# Side-chain swaps in a minibinder against a Methanosarcinaceae transcriptional regulator

Target, a transcriptional regulator from Methanosarcinaceae (possibly one domain of it): MVDESGLALETTDITTEIPIMGSNEYEMIELFRKINVSRPIALTLACLAKGREISSQSIEMVSGLRQPEVSVAMRYLRENNWVDIREEKKSKGKGRPIKLYRLTVPMDCIVSKIEEEIIAESKLVLRNIERLKHIA

Starting minibinder: MSAAELEAAFARYFAAERDGDDDGMRRAAEEIVILFLRHLDEILGDNPDMLAFIEDAREFFRRLKAAFPELRPLIEQALNALGYLERRLREAQ

A model of the two together, with the target as the first chain:
């Protein structure tokens, strides 16, 4: 039926679990996008939502994101200390160790932090509006 | 192991098609896409003509996406994976 081969590079990128997204993950993405979380971050969070260790290549595969987009999203997650990175060495294999990413906090903690940021931004906007009213 | 599961899912798909069983076709199509994604590493590891396989698989998944709107989000993930693999294979050449 089907045969597969021809992995010229990074066969190890596929040995990790593929983060197949279901309806819950797609709703999560939609909601994140509606509250102005960027598409790369929303998709990356959705891929990580089930709490498993996955490679950035697996995220590229299921999300359609390109490597720079995943890299930017991961930098955001790392800066917030929401993701851990583990290198896994292949037993007697070709190629370099692969990097595996995993959320270090529950998703509701991430959502709460985003909520705090939105509230803080809204307060700043309202303060600026108040200043405009008084200038006029 | 995964090859036998995939062959069985295709058999169910085509049997349902012959019987006019649209629900059976949809369920088998869902299984095919899930099995493809879950066993991508096995599918890729041994195919000497992977670009031809990718082209054939892409056409099949596009037909499934058109036929089964409720499977569209799942099928898009498979199409994304095929696009990733094609880019990596062409870069290696």
């Amino acid at each position: 039926m089907v045969d597969e081969s021809g992995l010229a590079l990074e066969t190890t990128d596929i040995t990790t679990e593929i983060p197949i997204m279901g309806s819950n993950e797609y709703e999560m993405i939609e909601l994140f996008r509606k509250i102005n979380v960027s598409r790369p971050i929303a998709l990356t969070l959705a891929c990580l939502a089930k709490g498993r260790e996955i490679s950035s290549q697996s995220i590229e595969m299921v999300s359609g994101l390109r490597q720079p987009e995943v890299s930017v999203a991961m930098r955001y997650l790392r800066e917030n200390n929401w993701v851990d990175i583990r290198e896994e060495k292949k037993s007697k294999g070709k190629g370099r160790p692969i990097k595996l990413y995993r959320l270090t906090v529950p998703m509701d903690c991430i959502v709460s932090k985003i909520e705090e940021e939105i509230i803080a931004e809204s307060k700043l906007v309202l303060r600026n509006i108040e200043r405009l009213k008084h200038i006029a | 192991m995964s090859a036998a599961e995939l062959e069985a899912a295709f058999a169910r798909y085509f049997a349902a098609e012959r019987d006019g069983d649209d629900d059976g076709m949809r369920r088998a199509a869902e299984e095919i896409v899930i099995l493809f994604l879950r066993h991508l590493d096995e599918i890729l590891g041994d195919n000497p003509d992977m670009l031809a396989f990718i082209e054939d698989a892409r056409e099949f998944f596009r037909r499934l996406k058109a036929a089964f709107p409720e499977l569209r989000p799942l099928i898009e993930q498979a199409l994304n994976a095929l696009g990733y693999l094609e880019r990596r294979l062409r870069e290696a050449q």

All structures and binding outcomes here were predicted by computation, not measured experimentally.

## Step 1: Asn80Val and Ala81Met

For the Asn80Val/Ala81Met variant, predicted binding deteriorated sharply against the starting design, the first parent. In the binder's fourth helix, Asn80 had hydrogen-bonded to the backbone of target Val62, while Ala81 lay against target Met61. Valine has no side-chain hydrogen-bond donor, and methionine needs more room than alanine. Either could explain why no reliable complex emerged.

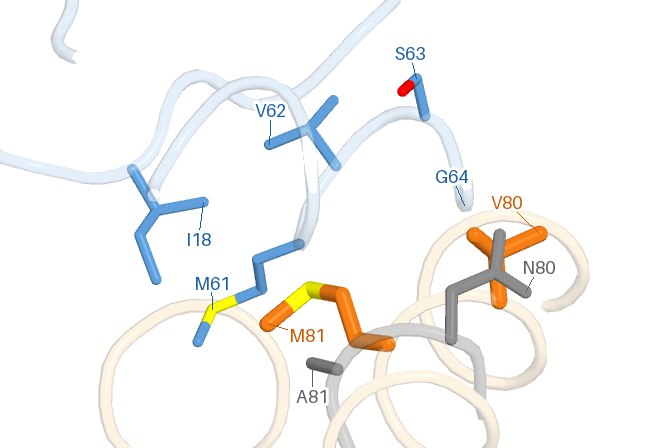
Asn80Val and Ala81Met near target Met61, Val62 and Gly64, with old side chains gray, new ones orange and target residues blue. These views use one predicted model apiece and draw its polar contacts as dashes; the description keeps to bonds found in a majority of the models.

## Step 2: Asp46Asn and Tyr84Leu

With Asp46Asn and Tyr84Leu, the binder's modelled hold loosened greatly, and its placement became uncertain. Asp46 had only grazed target Ser5, whereas Tyr84, on helix 4, had rested against target Gln57, Glu60 and Met61. Losing that broad ring was the likelier cause, although the swaps were not separated.

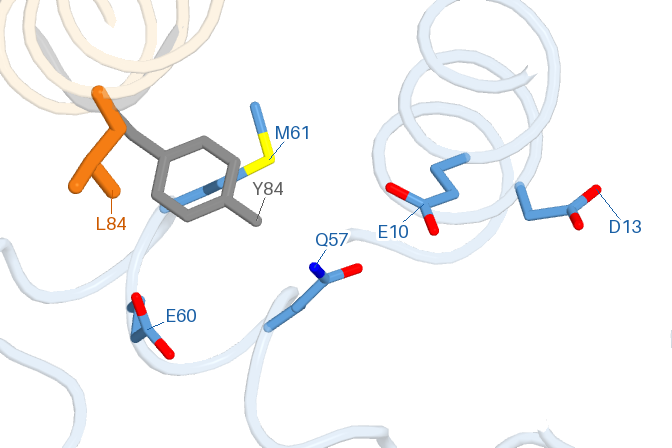
Tyr84Leu beside target Gln57, Glu60 and Met61.

## Step 3: Asp49Pro and Asn80Ser

The Asp49Pro/Asn80Ser variant was predicted to bind about as well as the parent, which was retained. Loop position 49 made no lasting contact with either side chain. In a shifted pose, Ser80 hydrogen-bonded to the backbone of target Met61 and Gly64, and binder Leu40 gained target Ile18. A small polar residue could apparently stand in for asparagine.

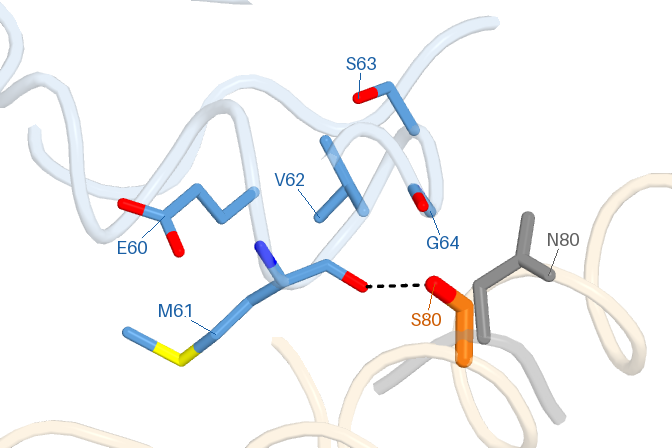
Asn80Ser beside target Met61, Val62 and Gly64.

## Step 4: Leu74Met and Arg88Gln

For Leu74Met with Arg88Gln, computed binding deteriorated severely, leaving no dependable pose. Both positions lay on helix 4, but Leu74 had merely brushed target Ile20 and Arg88 had no regular partner. These contacts did not explain the loss.

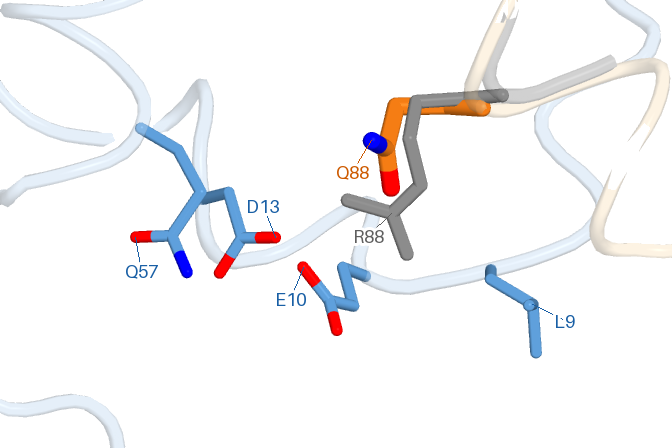
Arg88Gln near target Glu10 and Asp13, with the variant laid onto the parent's pose.

## Step 5: Phe53Val and Tyr84Arg

With Phe53Val and Tyr84Arg, the predicted hold slackened drastically, and the binder found no convincing position. Phe53, on helix 3, had touched target Val2. Arginine might have been expected to suit target Glu60, but its flexible, charged chain was perhaps a poor substitute for a ring against target Met61.

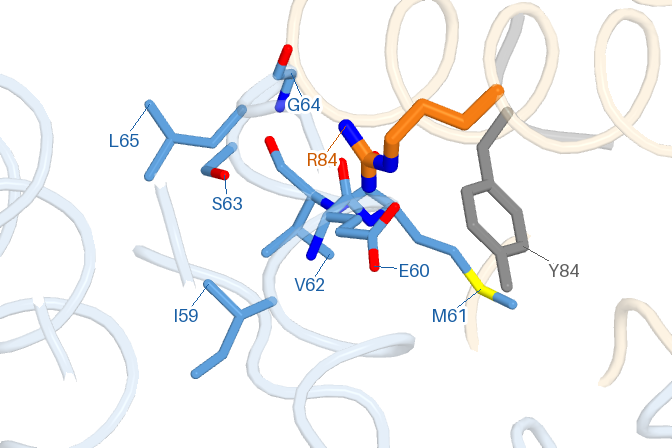
Tyr84Arg near target Glu60 and Met61, with the variant laid onto the parent's pose.

## Step 6: Asp46Arg and Arg87Tyr

The Asp46Arg/Arg87Tyr variant was predicted to bind more loosely than the parent. Arg87, on helix 4, had lain against target Arg66 despite their like charges. The pose moved, and neither new residue kept a target contact. Any relief from repulsion seemingly failed to offset the other changes.

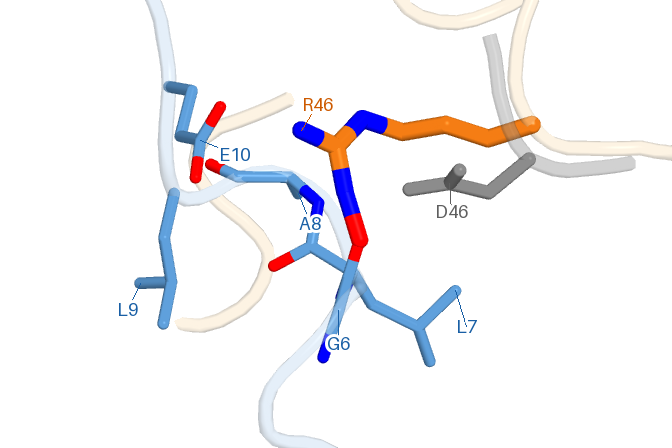
Asp46Arg near target Leu7, Ala8 and Leu9, with the parent laid onto the new pose.

## Step 7: Met50Tyr and Ala81Thr

For Met50Tyr with Ala81Thr, predicted binding fell steeply. Position 50 remained without a steady partner. Thr81 kept the backbone hydrogen bond to target Met61 and added another, but the binder shifted. Its Gln77 lost packing against target Met21 and Tyr26, despite new contacts with target Pro19 and, through binder Arg38, Ile20. The branched threonine may have disturbed a close fit.

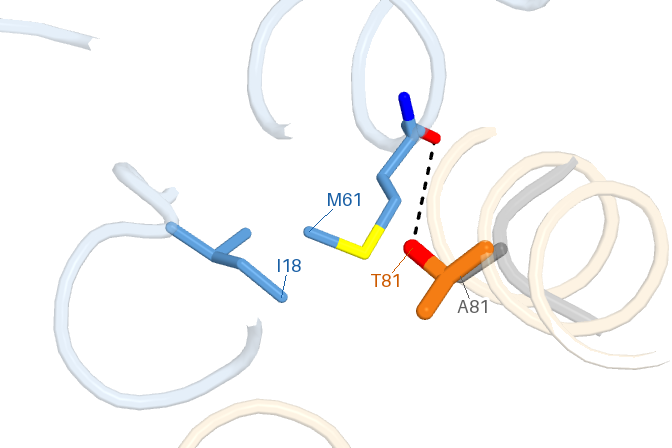
Ala81Thr beside target Ile18 and Met61.

## Step 8: Phe53Tyr and Gln77Val

With Phe53Tyr and Gln77Val, the computed hold weakened greatly, and no trustworthy complex formed. Gln77, on helix 4, had hydrogen-bonded to target Tyr26 and the Met21 backbone while contacting both residues and Val62. Short, nonpolar valine could not supply those bonds, though the swap at 53 may also have contributed.

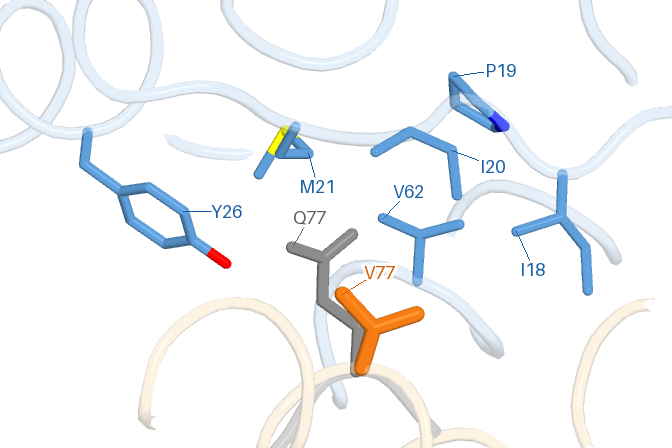
Gln77Val among target Met21, Tyr26 and Val62.

## Step 9: Asn47Gln and Tyr84Phe

The Asn47Gln/Tyr84Phe variant was modelled as a looser binder than the parent. Loop position 47 stayed free of the target. Phe84 preserved the contacts with target Gln57, Glu60 and Met61, and binder Asn80 gained packing on target Val62 as the pose shifted. Tyrosine's hydroxyl may have mattered, but the contacts gave no clear reason.

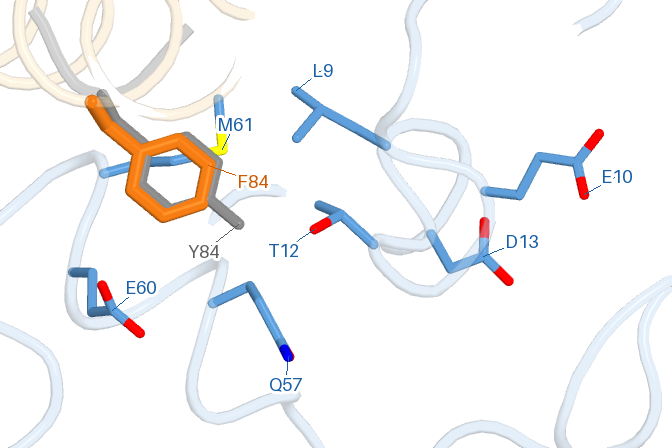
Tyr84Phe beside target Gln57, Glu60 and Met61.

## Step 10: Phe53Tyr and Leu74Met

For Phe53Tyr with Leu74Met, predicted binding declined. The binder moved, losing the contact of position 53 with target Val2 and the faint one of 74 with target Ile20. Both swaps had appeared in steps with larger losses, which suggested that their earlier companions, Gln77Val and Arg88Gln, had done harm of their own.

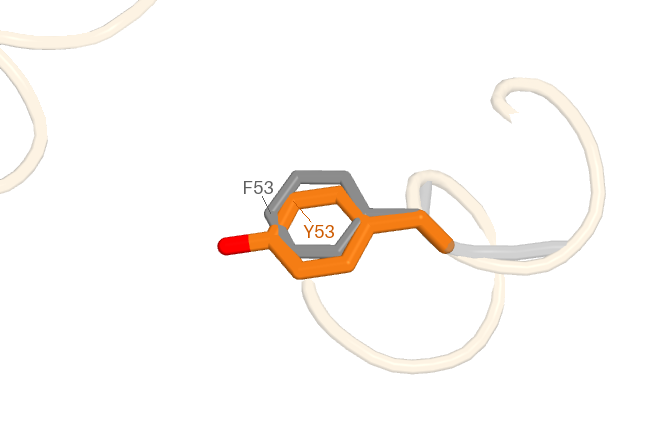
Phe53Tyr, with the parent laid onto the new pose and no target residue close enough to draw.

## Step 11: Leu40Ile and Pro73Phe

With Leu40Ile and Pro73Phe, the predicted hold tightened, and this variant became the parent. Pro73, on helix 4, had engaged only target Tyr26, through packing and a backbone hydrogen bond. Phe73 spread across target Met21, Gly22, Tyr26 and Ile29. In the adjusted pose, binder Ile40 lost target Met61 and binder Gln77 lost target Tyr26. The ring's coverage of a largely hydrophobic patch plausibly outweighed these losses, although neither swap was tried alone.

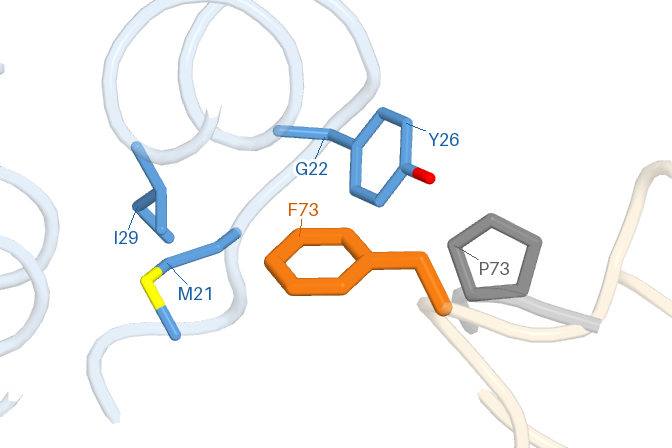
Pro73Phe against target Met21, Gly22, Tyr26 and Ile29.

## Step 12: Phe73Leu and Gln77Met

The Phe73Leu/Gln77Met variant was predicted to bind far more loosely than the new parent, with no settled pose. Leucine offered less surface to the patch around target Tyr26. Methionine resembled glutamine in length but lacked the amide to bond with the target's Met21 backbone. Either loss could have mattered.

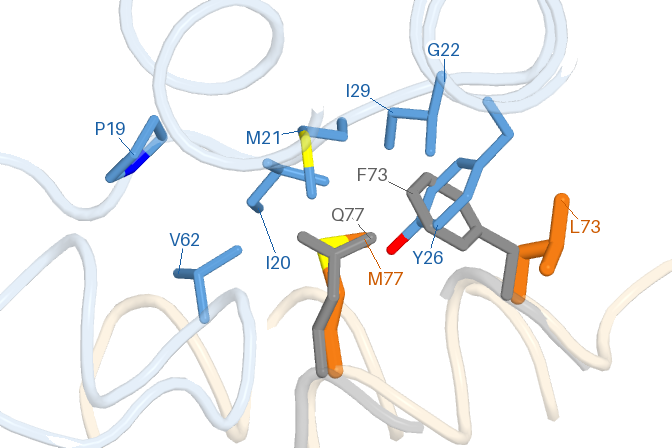
Phe73Leu and Gln77Met near target Met21, Tyr26, Ile29 and Val62.

## Step 13: Leu37Tyr and Gln77Trp

For Leu37Tyr with Gln77Trp, modelled binding deteriorated sharply, and the complex could not be placed reliably. Leu37, on helix 2, had lain against target Ile20, and Gln77 against neighbouring Met21. Two bulky rings may have crowded this target loop, besides removing glutamine's hydrogen bond.

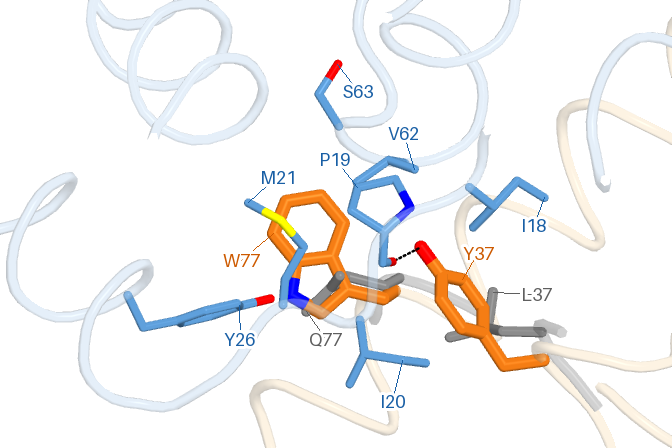
Leu37Tyr and Gln77Trp near target Ile20, Met21 and Val62.

## Step 14: Leu6Phe and Phe73Trp

With Leu6Phe and Phe73Trp, the computed hold loosened. Position 6, on helix 1, had no steady contact before or after. Trp73 kept only target Tyr26 as the binder shifted, giving up Met21, Gly22 and Ile29. The larger ring apparently fitted this patch less well than phenylalanine.

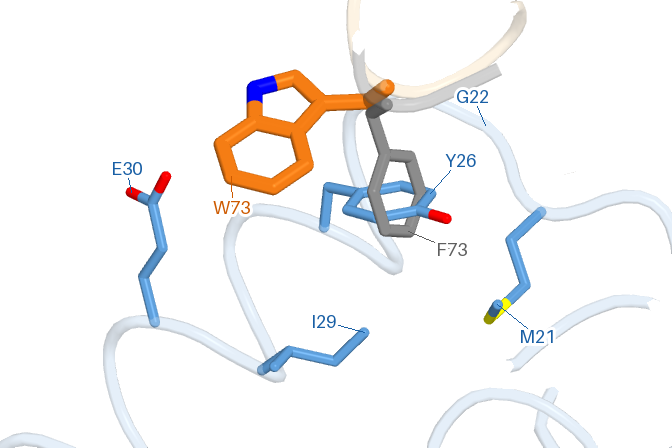
Phe73Trp near target Met21, Gly22, Tyr26 and Ile29.

## Step 15: Asn80Ala and Tyr84Leu

The Asn80Ala/Tyr84Leu variant was predicted to be far weaker than the parent and gave no credible pose. In this parent, Asn80 had bonded to the backbone of both target Val62 and Ser63. Alanine removed that polar group, and leucine again removed the ring beside target Met61, so both probable anchors were gone.

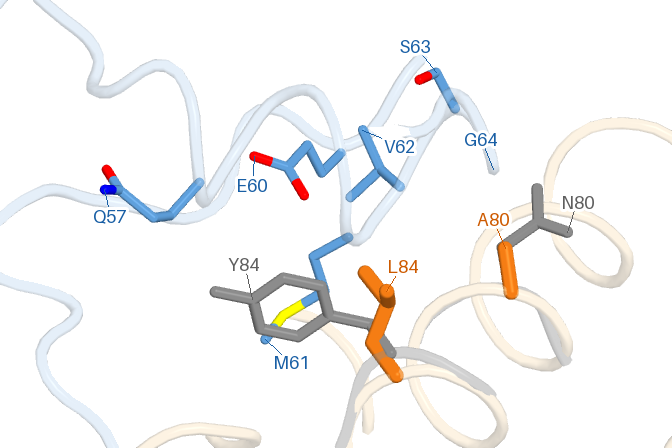
Asn80Ala and Tyr84Leu near target Gln57 and Glu60 through Gly64, with the variant laid onto the parent's pose.

## Step 16: Phe10Ile and Met50Leu

For Phe10Ile with Met50Leu, predicted binding improved, and both swaps were kept. Position 10, on helix 1, had no steady target contact in either parent or variant. Position 50, on helix 3, exchanged a glancing touch on target Leu9 for one on Leu7. Direct contacts did not explain the gain, though altered packing within the binder might have caused the accompanying shift in pose.

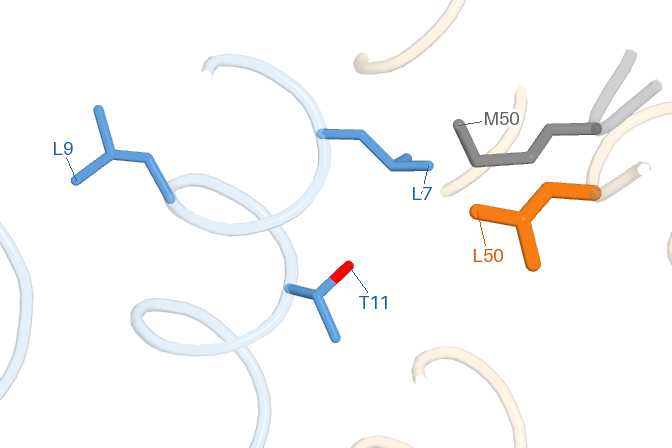
Met50Leu near target Leu7, Leu9 and Thr11.

## The resulting design

The best design carried Phe10Ile, Leu40Ile, Met50Leu and Pro73Phe. It was predicted to bind far better than the starting design, with a confidently modelled interface.

Final sequence: MSAAELEAAIARYFAAERDGDDDGMRRAAEEIVILFLRHIDEILGDNPDLLAFIEDAREFFRRLKAAFPELRFLIEQALNALGYLERRLREAQ

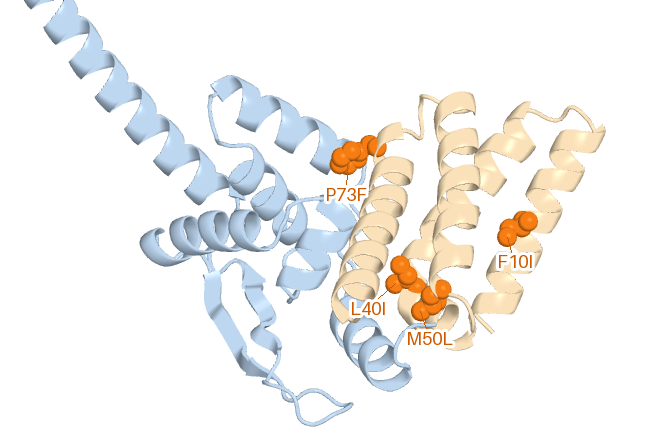
The final complex, with the target pale blue, the binder pale orange and side chains that differ from the start as orange spheres.

## What the predictions favored

Helix 4 carried most of the interface. The predictions favored phenylalanine at binder position 73, over the patch around target Tyr26, and glutamine at 77, bonded to the target's Met21 backbone. Along target residues 57 to 64, they favored a small hydrogen-bonding residue at 80 (asparagine, or serine in the earlier parent), alanine at 81 and tyrosine at 84. Binder Arg88 ultimately formed a salt bridge with target Glu10, and binder Leu89 met target Leu7.

Helix 2 added mostly aliphatic support. Its Leu37, Ile40, Asp41 and Leu44 lay against target Ile20, Met61, Thr15 and Thr11, respectively.

Because every swap came paired, individual effects remained inferences. On that basis, the predictions argued against leucine or tryptophan at 73, hydrophobic residues at 77 or 80, extra bulk at 81, and replacing Tyr84, even with phenylalanine.